# Substitutions in a minibinder against a hydrogenase maturation protease

One leucine stands out at this site on a bacterial hydrogenase maturation protease. It projects from a helix into a cluster of tryptophans on the starting design, a minibinder of 67 residues that meets the target with its first and third helices.

Target sequence: MQTGRKVVLGLGNTLNRDEGLGVQALNRLDAQLGAQSDFELLDGGVLGLNLLMIVEECSHLLLLDAVNVDKAPGTIVELEKEEIPLYAGVKLSQHQITFQEVLGLANIRGYLPEHLHLIGTQPQDISIGLELSECIEKAMPQVVARAVAVLQRWK

Starting binder: MSEERRYIRRILRWIAYVVRDDEKHRRQVEEIMRRFEAATEEELPEIWELISRWVDDWSADERRRRQ

Predicted starting complex, target first:
Amino acid sequence: MQTGRKVVLGLGNTLNRDEGLGVQALNRLDAQLGAQSDFELLDGGVLGLNLLMIVEECSHLLLLDAVNVDKAPGTIVELEKEEIPLYAGVKLSQHQITFQEVLGLANIRGYLPEHLHLIGTQPQDISIGLELSECIEKAMPQVVARAVAVLQRWK
Amino acid sequence: MSEERRYIRRILRWIAYVVRDDEKHRRQVEEIMRRFEAATEEELPEIWELISRWVDDWSADERRRRQ
């Protein structure tokens, strides 16, 4: 078992509008936290199989991502470790391989982080483009506020 | 096909793609895939063990490359 890293992982493709909202939320969280944070803020959109290595090194892992929960765009859901569907049932991400598959593999290997939380947001528009849709932009302050609350609980 | 089998297939395809240019690991994953396709539902735990051991080997190699 590796050292207990404390990580916030932003997921998604910022070239596909709302699909990148997890990375956008990460960047805004980073600006709000400044240099004093105990947490590493990582853009997971460029992490392939190495994402598994990071997950297995974490004591605390917060995931920020766009998720399909069949709700109004901008709806925010939070899932604790035990609530995240790993390989059975509902697929929450539009990617073929997602945090769910990575977490499921870490879980079977016995290395799922002790403290694990997902803040997911229902996207509206994932077409090619750099800008978040208006409804997602309006949701971002609350996404960031919820992320801050999680990090405060984990201090 | 069970949810577990679909999941294992997705994992193996992902890993195979990631290591497609790494002959050593590619051959290892291909062997696991052959075993998986022939496996019964009762044998799936053995497939997970093979995958887990592969992850151990791959992770160790990656850590050495970064030192």

All structures and binding changes here are computed, and none is measured experimentally. Each step makes a substitution in the template, meaning the best design so far, and is compared with it.

## Step 1: R13A

Binder Arg13, in helix 1, has no lasting contact with the target. What happens when it shrinks to alanine?

Prediction: Computed binding stays about level, and the template is kept. Ala13 makes no steady contact either, which suggests that this position lies outside the interface. Elsewhere, binder Arg66 loses its hydrogen bond to target Asn50 at no evident cost.

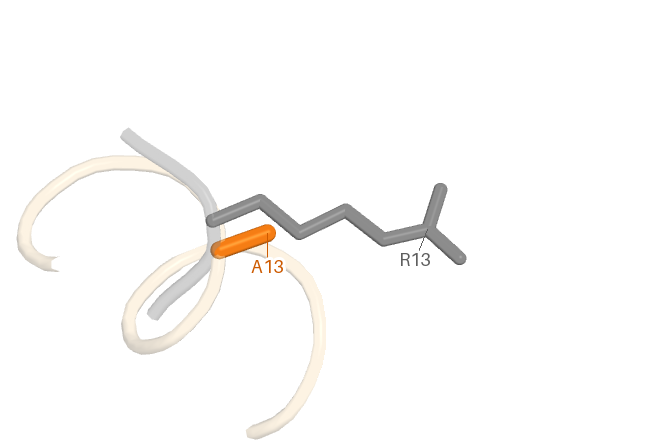
R13A, with the old side chain gray and the new one orange; target residues, blue in close-ups, are too distant to appear here. These views use one predicted model apiece and draw its polar contacts as dashes; the discussion ignores those that don't recur across predictions.

## Step 2: I15Q

Binder Ile15, in helix 1, only grazes target Leu49. How does polar glutamine fare in its place?

Prediction: The substitution is predicted to weaken binding and is dropped. Gln15 finds no steady partner. Binder Trp58 and Arg66 both lose contact with target Asn50, and Arg66 comes near the like charge of target Arg5. An amide probably suits the nonpolar surroundings of Leu49 poorly.

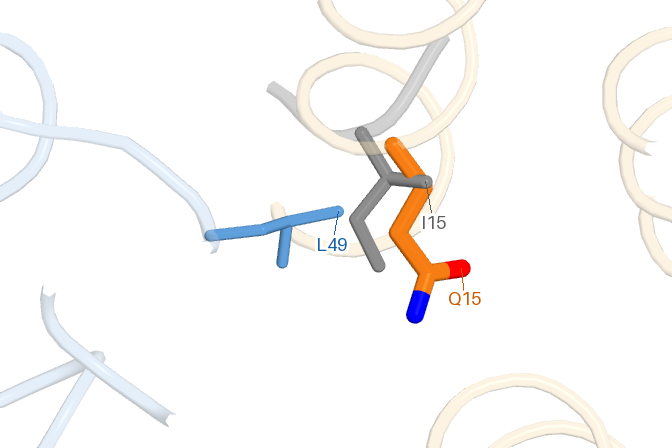
I15Q beside target Leu49.

## Step 3: S52W

Binder Ser52, in helix 3, hydrogen bonds to target Arg109 through both backbone and side chain. What does tryptophan do here?

Prediction: Computed binding goes down sharply, so serine stays. The variant cannot be placed reliably on the target, leaving no new contacts to interpret. Tryptophan lacks the serine hydroxyl and may also be too bulky.

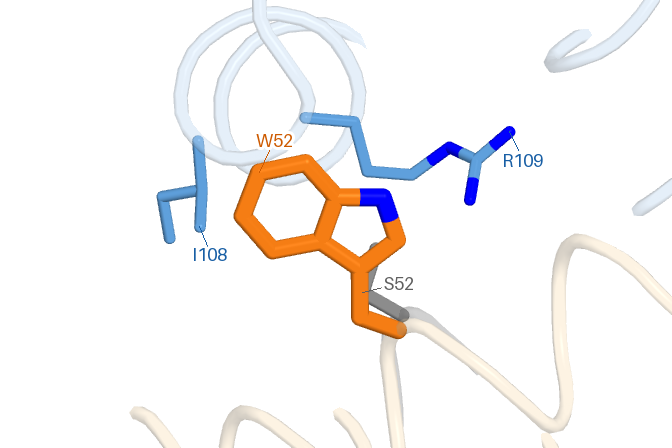
S52W with target Ile108 and Arg109.

## Step 4: S52Y

Binder Ser52, with its hydrogen bonds to target Arg109, now becomes tyrosine. What follows from an aromatic side chain that carries a hydroxyl?

Prediction: This variant is also predicted to bind far worse and is discarded. Its position on the target is again uncertain. Tyrosine holds its hydroxyl much farther from the backbone than serine does, so both results suggest a need for a small residue.

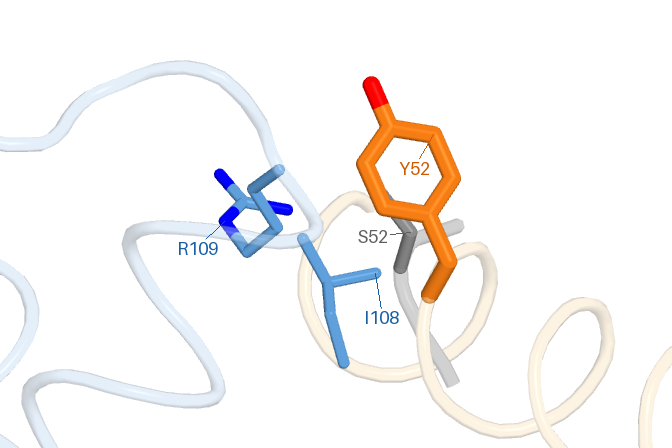
S52Y with target Ile108 and Arg109.

## Step 5: V55N

Binder Val55, in helix 3, rests against target Leu52 and Arg109. What is the effect of asparagine, similar in size but polar?

Prediction: It is predicted to be very harmful to binding, and valine remains. No trustworthy arrangement of the complex emerges. A plausible cause is that burying an amide against leucine strips away its water without offering replacement hydrogen bonds.

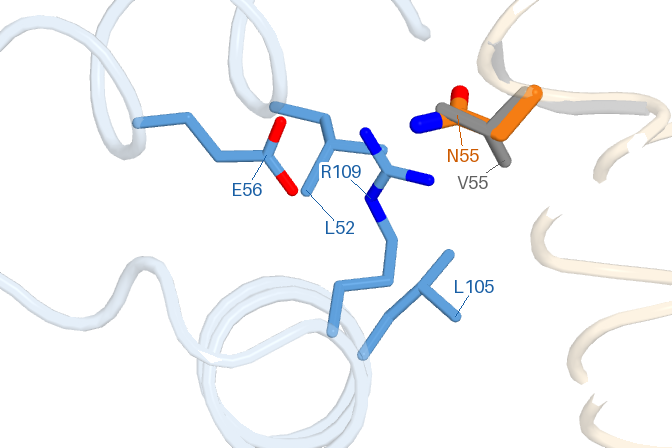
V55N laid onto the earlier design's pose, with target Leu52, Glu56, Leu105 and Arg109.

## Step 6: Y7F

Binder Tyr7, in helix 1, lies against target Tyr87, Glu101 and Gly104 and hydrogen bonds to the backbone of target Glu101 and Leu105. What comes of removing its hydroxyl?

Prediction: Computed binding goes up, and Y7F enters the template. Phe7 keeps the same packing partners without the hydrogen bonds. The ring seems to be what matters. Backbone groups in a helix already bond to one another, so the hydroxyl may gain too little there to repay its burial.

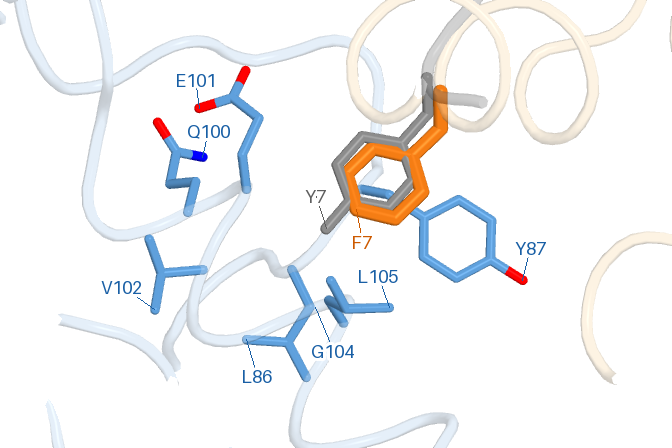
Y7F among target residues including Tyr87, Glu101, Gly104 and Leu105.

## Step 7: R5A

Binder Arg5, in helix 1, has no regular partner on the target. Does replacing it with alanine matter?

Prediction: The substitution is predicted to be harmless but brings no gain, so it is not carried forward. Ala5 likewise makes no steady contact, and the lost charge appears to matter little to the interface.

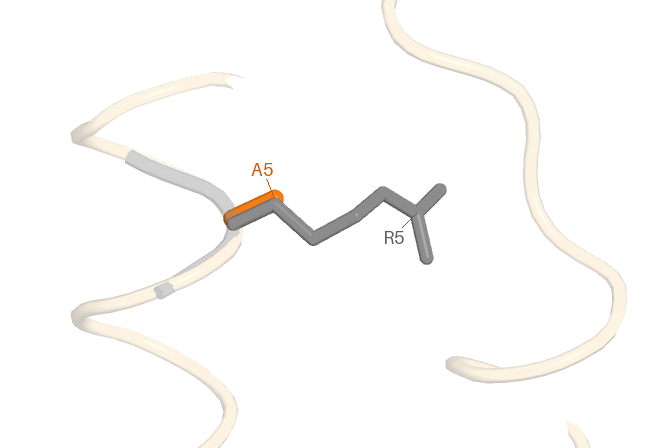
R5A, with no target residue near enough to be drawn.

## Step 8: V18N

Binder Val18, in helix 1, touches target Leu49. How does an exchange of valine for asparagine play out here?

Prediction: V18N is predicted to strengthen binding and joins Y7F in the template. Asn18 contacts target Gly48 and Leu49 and hydrogen bonds to the Leu49 backbone. Where a loop turns into a helix, backbone groups are often unpaired, which may explain why an amide suits this spot better than binder position 55.

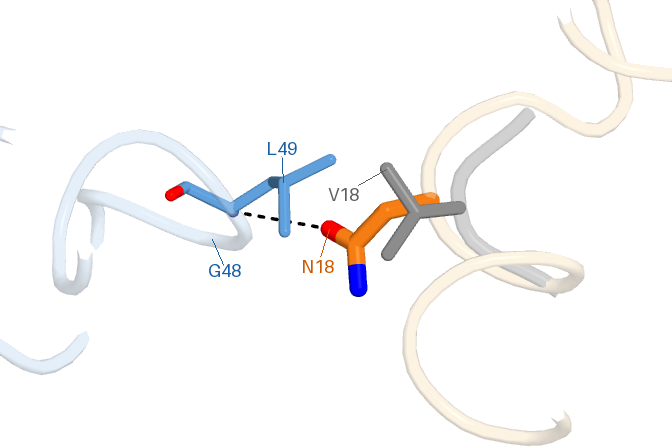
V18N with target Gly48 and Leu49.

## Step 9: S59Y

In the template, binder Ser59 of helix 3 touches target Met53. What does the much larger tyrosine change?

Prediction: Computed binding hardly moves, and serine is retained. Tyr59 lies against target Met53 and Glu56, hydrogen bonding to Glu56 and to the backbone of target Leu52 and Met53. Meanwhile binder Asn18 loses its hydrogen bond and binder Arg63 leaves Met53, so gains and losses may cancel.

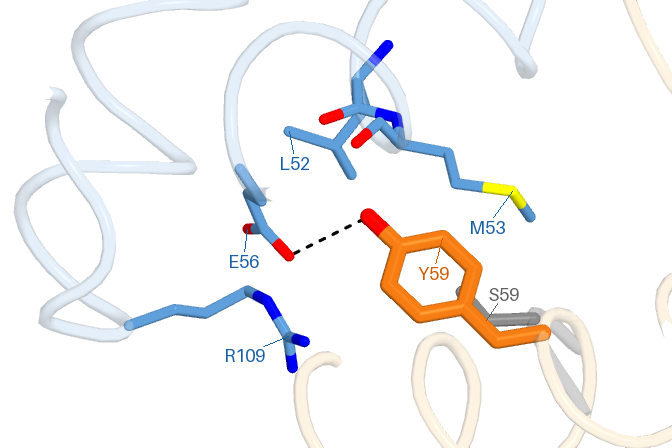
S59Y with target Leu52, Met53, Glu56 and Arg109.

## Step 10: R13A

Binder Arg13 still has no steady target contact. What does alanine do now that the template carries Y7F+V18N?

Prediction: Once more the variant is predicted to bind about as well, and the template stands. Ala13 gains no partner, again consistent with a position outside the interface.

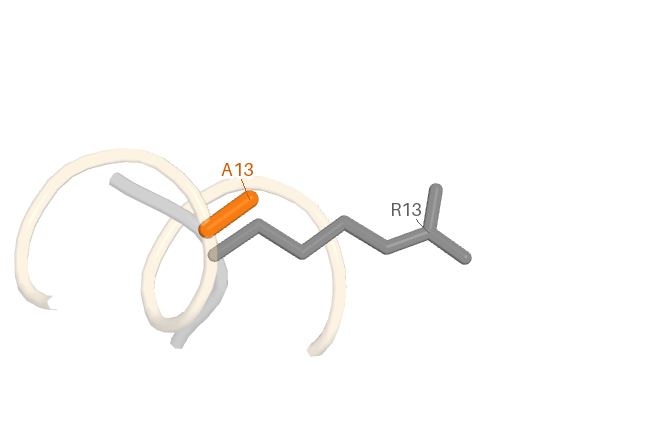
R13A, with no target residue within drawing distance.

## Step 11: I15Y

Binder Ile15 now sits against target Leu49. What is the result of putting tyrosine there?

Prediction: Computed binding goes down steeply, and the variant is set aside. Tyr15 reaches target Leu49 and Leu105, but binder Asn18 loses its contact with target Gly48 and its hydrogen bond to Leu49. The polar hydroxyl may be hard to accommodate among leucines, disturbing the neighbouring fit.

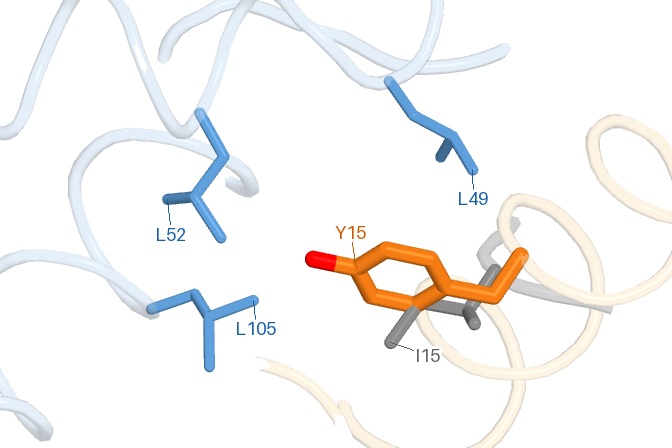
I15Y with target Leu49, Leu52 and Leu105.

## Step 12: I15F

The same binder Ile15, against target Leu49, becomes phenylalanine. How does this ring compare with isoleucine?

Prediction: The design is predicted to bind better, making Y7F+I15F+V18N the template. Phe15 spans target Leu49 and Leu105 while binder Asn18 keeps its contacts. Binder Arg10 also replaces binder Ile11 in packing against target Glu101. The ring probably fills nonpolar space, and since tyrosine differs only by its hydroxyl, that group is the likely trouble in step 11.

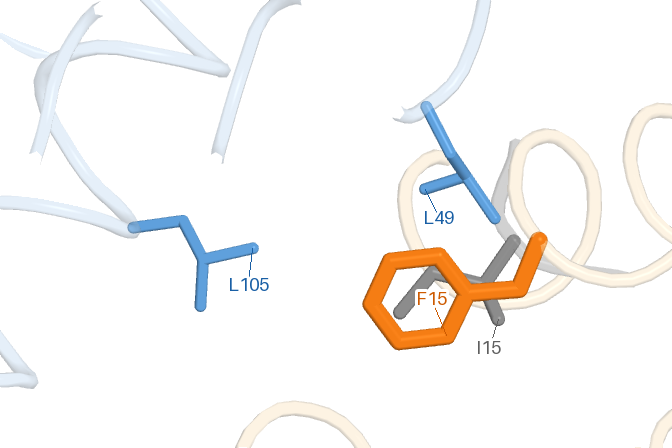
I15F with target Leu49 and Leu105.

## Step 13: S59Y

Binder Ser59 still touches target Met53. How does tyrosine fare with Phe15 in the template?

Prediction: No clear change in binding is predicted, so Ser59 stays. Tyr59 makes the same contacts as in step 9, and binder Arg63 again leaves target Met53. This time binder Asn18 keeps its hydrogen bond, so the loss of that bond cannot account for both results. The contacts do not explain why the added bonds earn nothing.

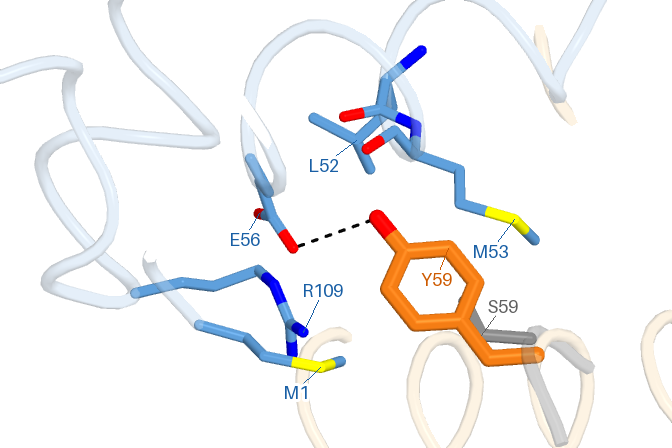
S59Y with target Met1, Leu52, Met53, Glu56 and Arg109.

## Step 14: F15V

Binder Phe15 contacts target Leu49 and Leu105. What happens with valine, which is also nonpolar but smaller?

Prediction: Valine is predicted to weaken binding, and phenylalanine is kept. Val15 touches Leu49 but no longer reaches Leu105, although binder Ile11 regains its contact with target Glu101. The position seems to reward reach as well as nonpolar character.

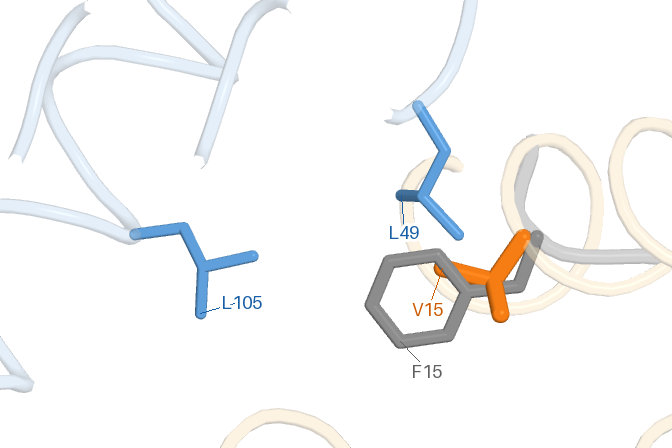
F15V with target Leu49 and Leu105.

## Step 15: F7I

Binder Phe7 lies against target Tyr87, Glu101 and Gly104. What does swapping its ring for branched isoleucine do?

Prediction: Computed binding goes down, leaving the template as it is. Ile7 retains only Tyr87. Glycine has no side chain, so a broad ring can probably cover the target helix at Gly104 in a way that isoleucine cannot.

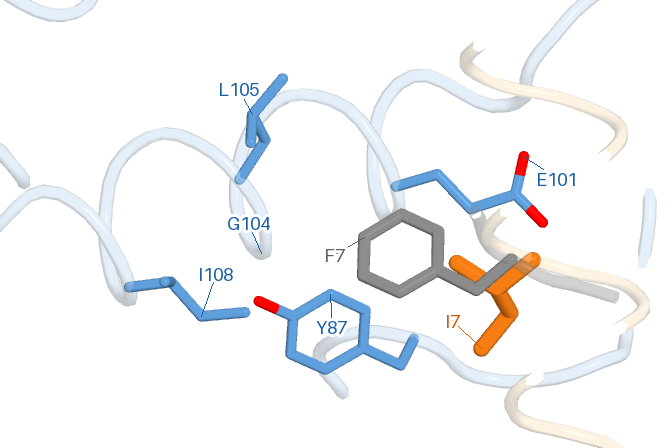
F7I with target Tyr87, Glu101, Gly104, Leu105 and Ile108.

## Step 16: W58Y

Binder Trp58, in helix 3, covers target Leu49, Asn50 and Met53. How does the smaller aromatic tyrosine perform?

Prediction: The exchange is predicted to be harmless, though no improvement, and is not adopted. Tyr58 keeps Leu49 and Met53 but gives up Asn50, while binder Arg63 loses its contact with Met53. Either ring apparently covers the nonpolar part of this patch adequately.

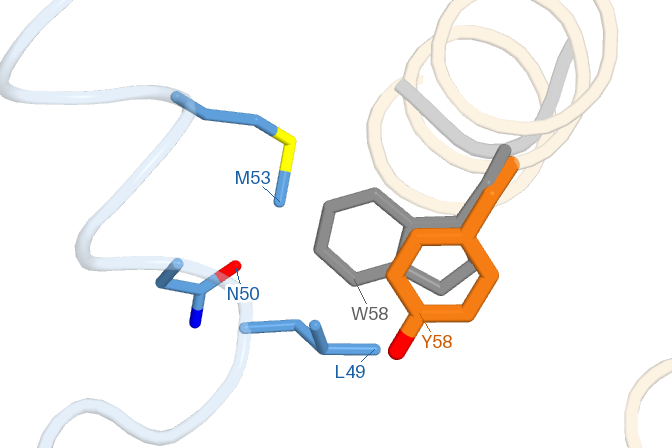
W58Y with target Leu49, Asn50 and Met53.

## Step 17: R66E

Binder Arg66, near the end of helix 3, hydrogen bonds to target Asn50. What follows from reversing its charge?

Prediction: Computed binding is essentially unchanged, and arginine remains. Glu66 only brushes Asn50, and binder Phe7 picks up a contact with target Leu105. As in step 1, the hydrogen bond looks dispensable.

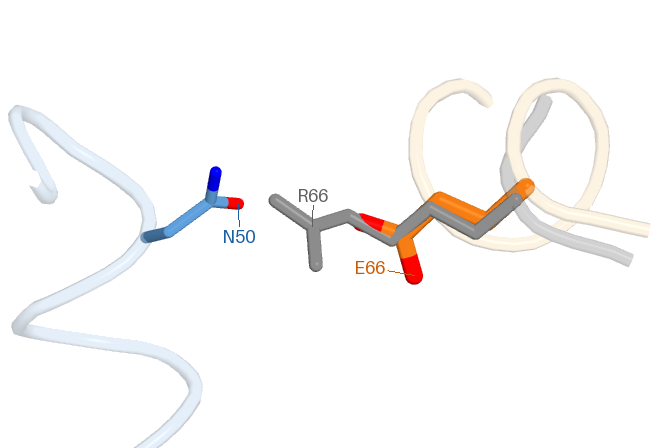
R66E beside target Asn50.

## Step 18: R10T

Binder Arg10, in helix 1, rests on target Glu101 and forms a salt bridge with it. It also hydrogen bonds to the backbone of target Gln96 and lies near positively charged target Lys91. What does threonine do instead?

Prediction: The variant is predicted to bind about equally well and does not replace the template. Thr10 still touches Glu101, which binder Ile11 now contacts too. Relief from repulsion by Lys91 may offset the lost salt bridge and hydrogen bond.

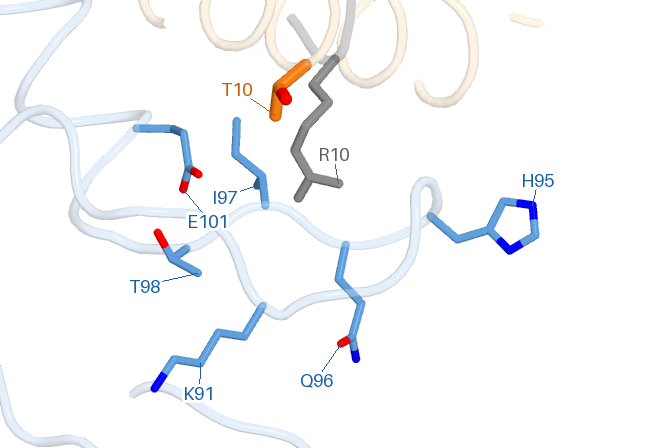
R10T among target residues including Lys91, Gln96 and Glu101.

## The final design

The best design overall is Y7F+I15F+V18N. It is predicted to bind far better than the starting design, and its interface is modelled with confidence.

Final binder: MSEERRFIRRILRWFAYNVRDDEKHRRQVEEIMRRFEAATEEELPEIWELISRWVDDWSADERRRRQ

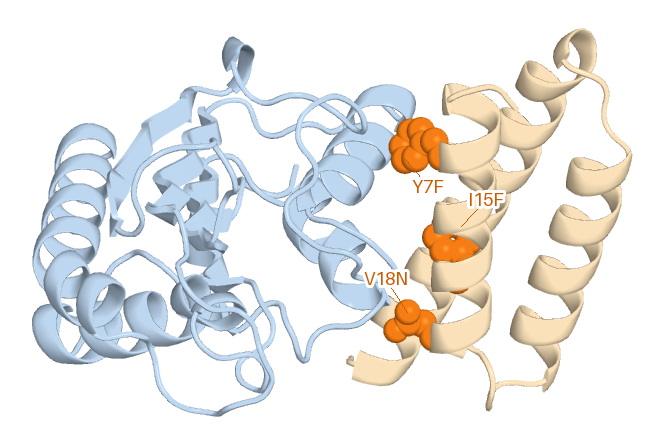
The final complex, with the target pale blue, the binder pale orange and side chains that differ from the start as orange spheres.

## What this target wants from a binder

On binder helix 1, the predictions favor phenylalanine at position 7, over target Tyr87, Glu101 and Gly104, and at position 15, between target Leu49 and Leu105. At position 18 they favor asparagine, whose amide can reach the Leu49 backbone. On helix 3 they favor small Ser52 beside target Arg109 and nonpolar Val55 against target Leu52, while position 58 accepts tryptophan or tyrosine.

Binder Ile11, Trp14, Trp48 and Trp54 supply further nonpolar contact, and binder Asp56 and Arg63 form salt bridges with target Arg109 and Glu57, respectively. None of these is varied, so their importance is untested. The substitutions tried at binder positions 5, 10, 13, 59 and 66 make little predicted difference, even when hydrogen bonds come or go.

The predictions argue against bulky aromatics at binder position 52, amides at 15 or 55, and either a ring hydroxyl or a smaller branched side chain at 7 or 15.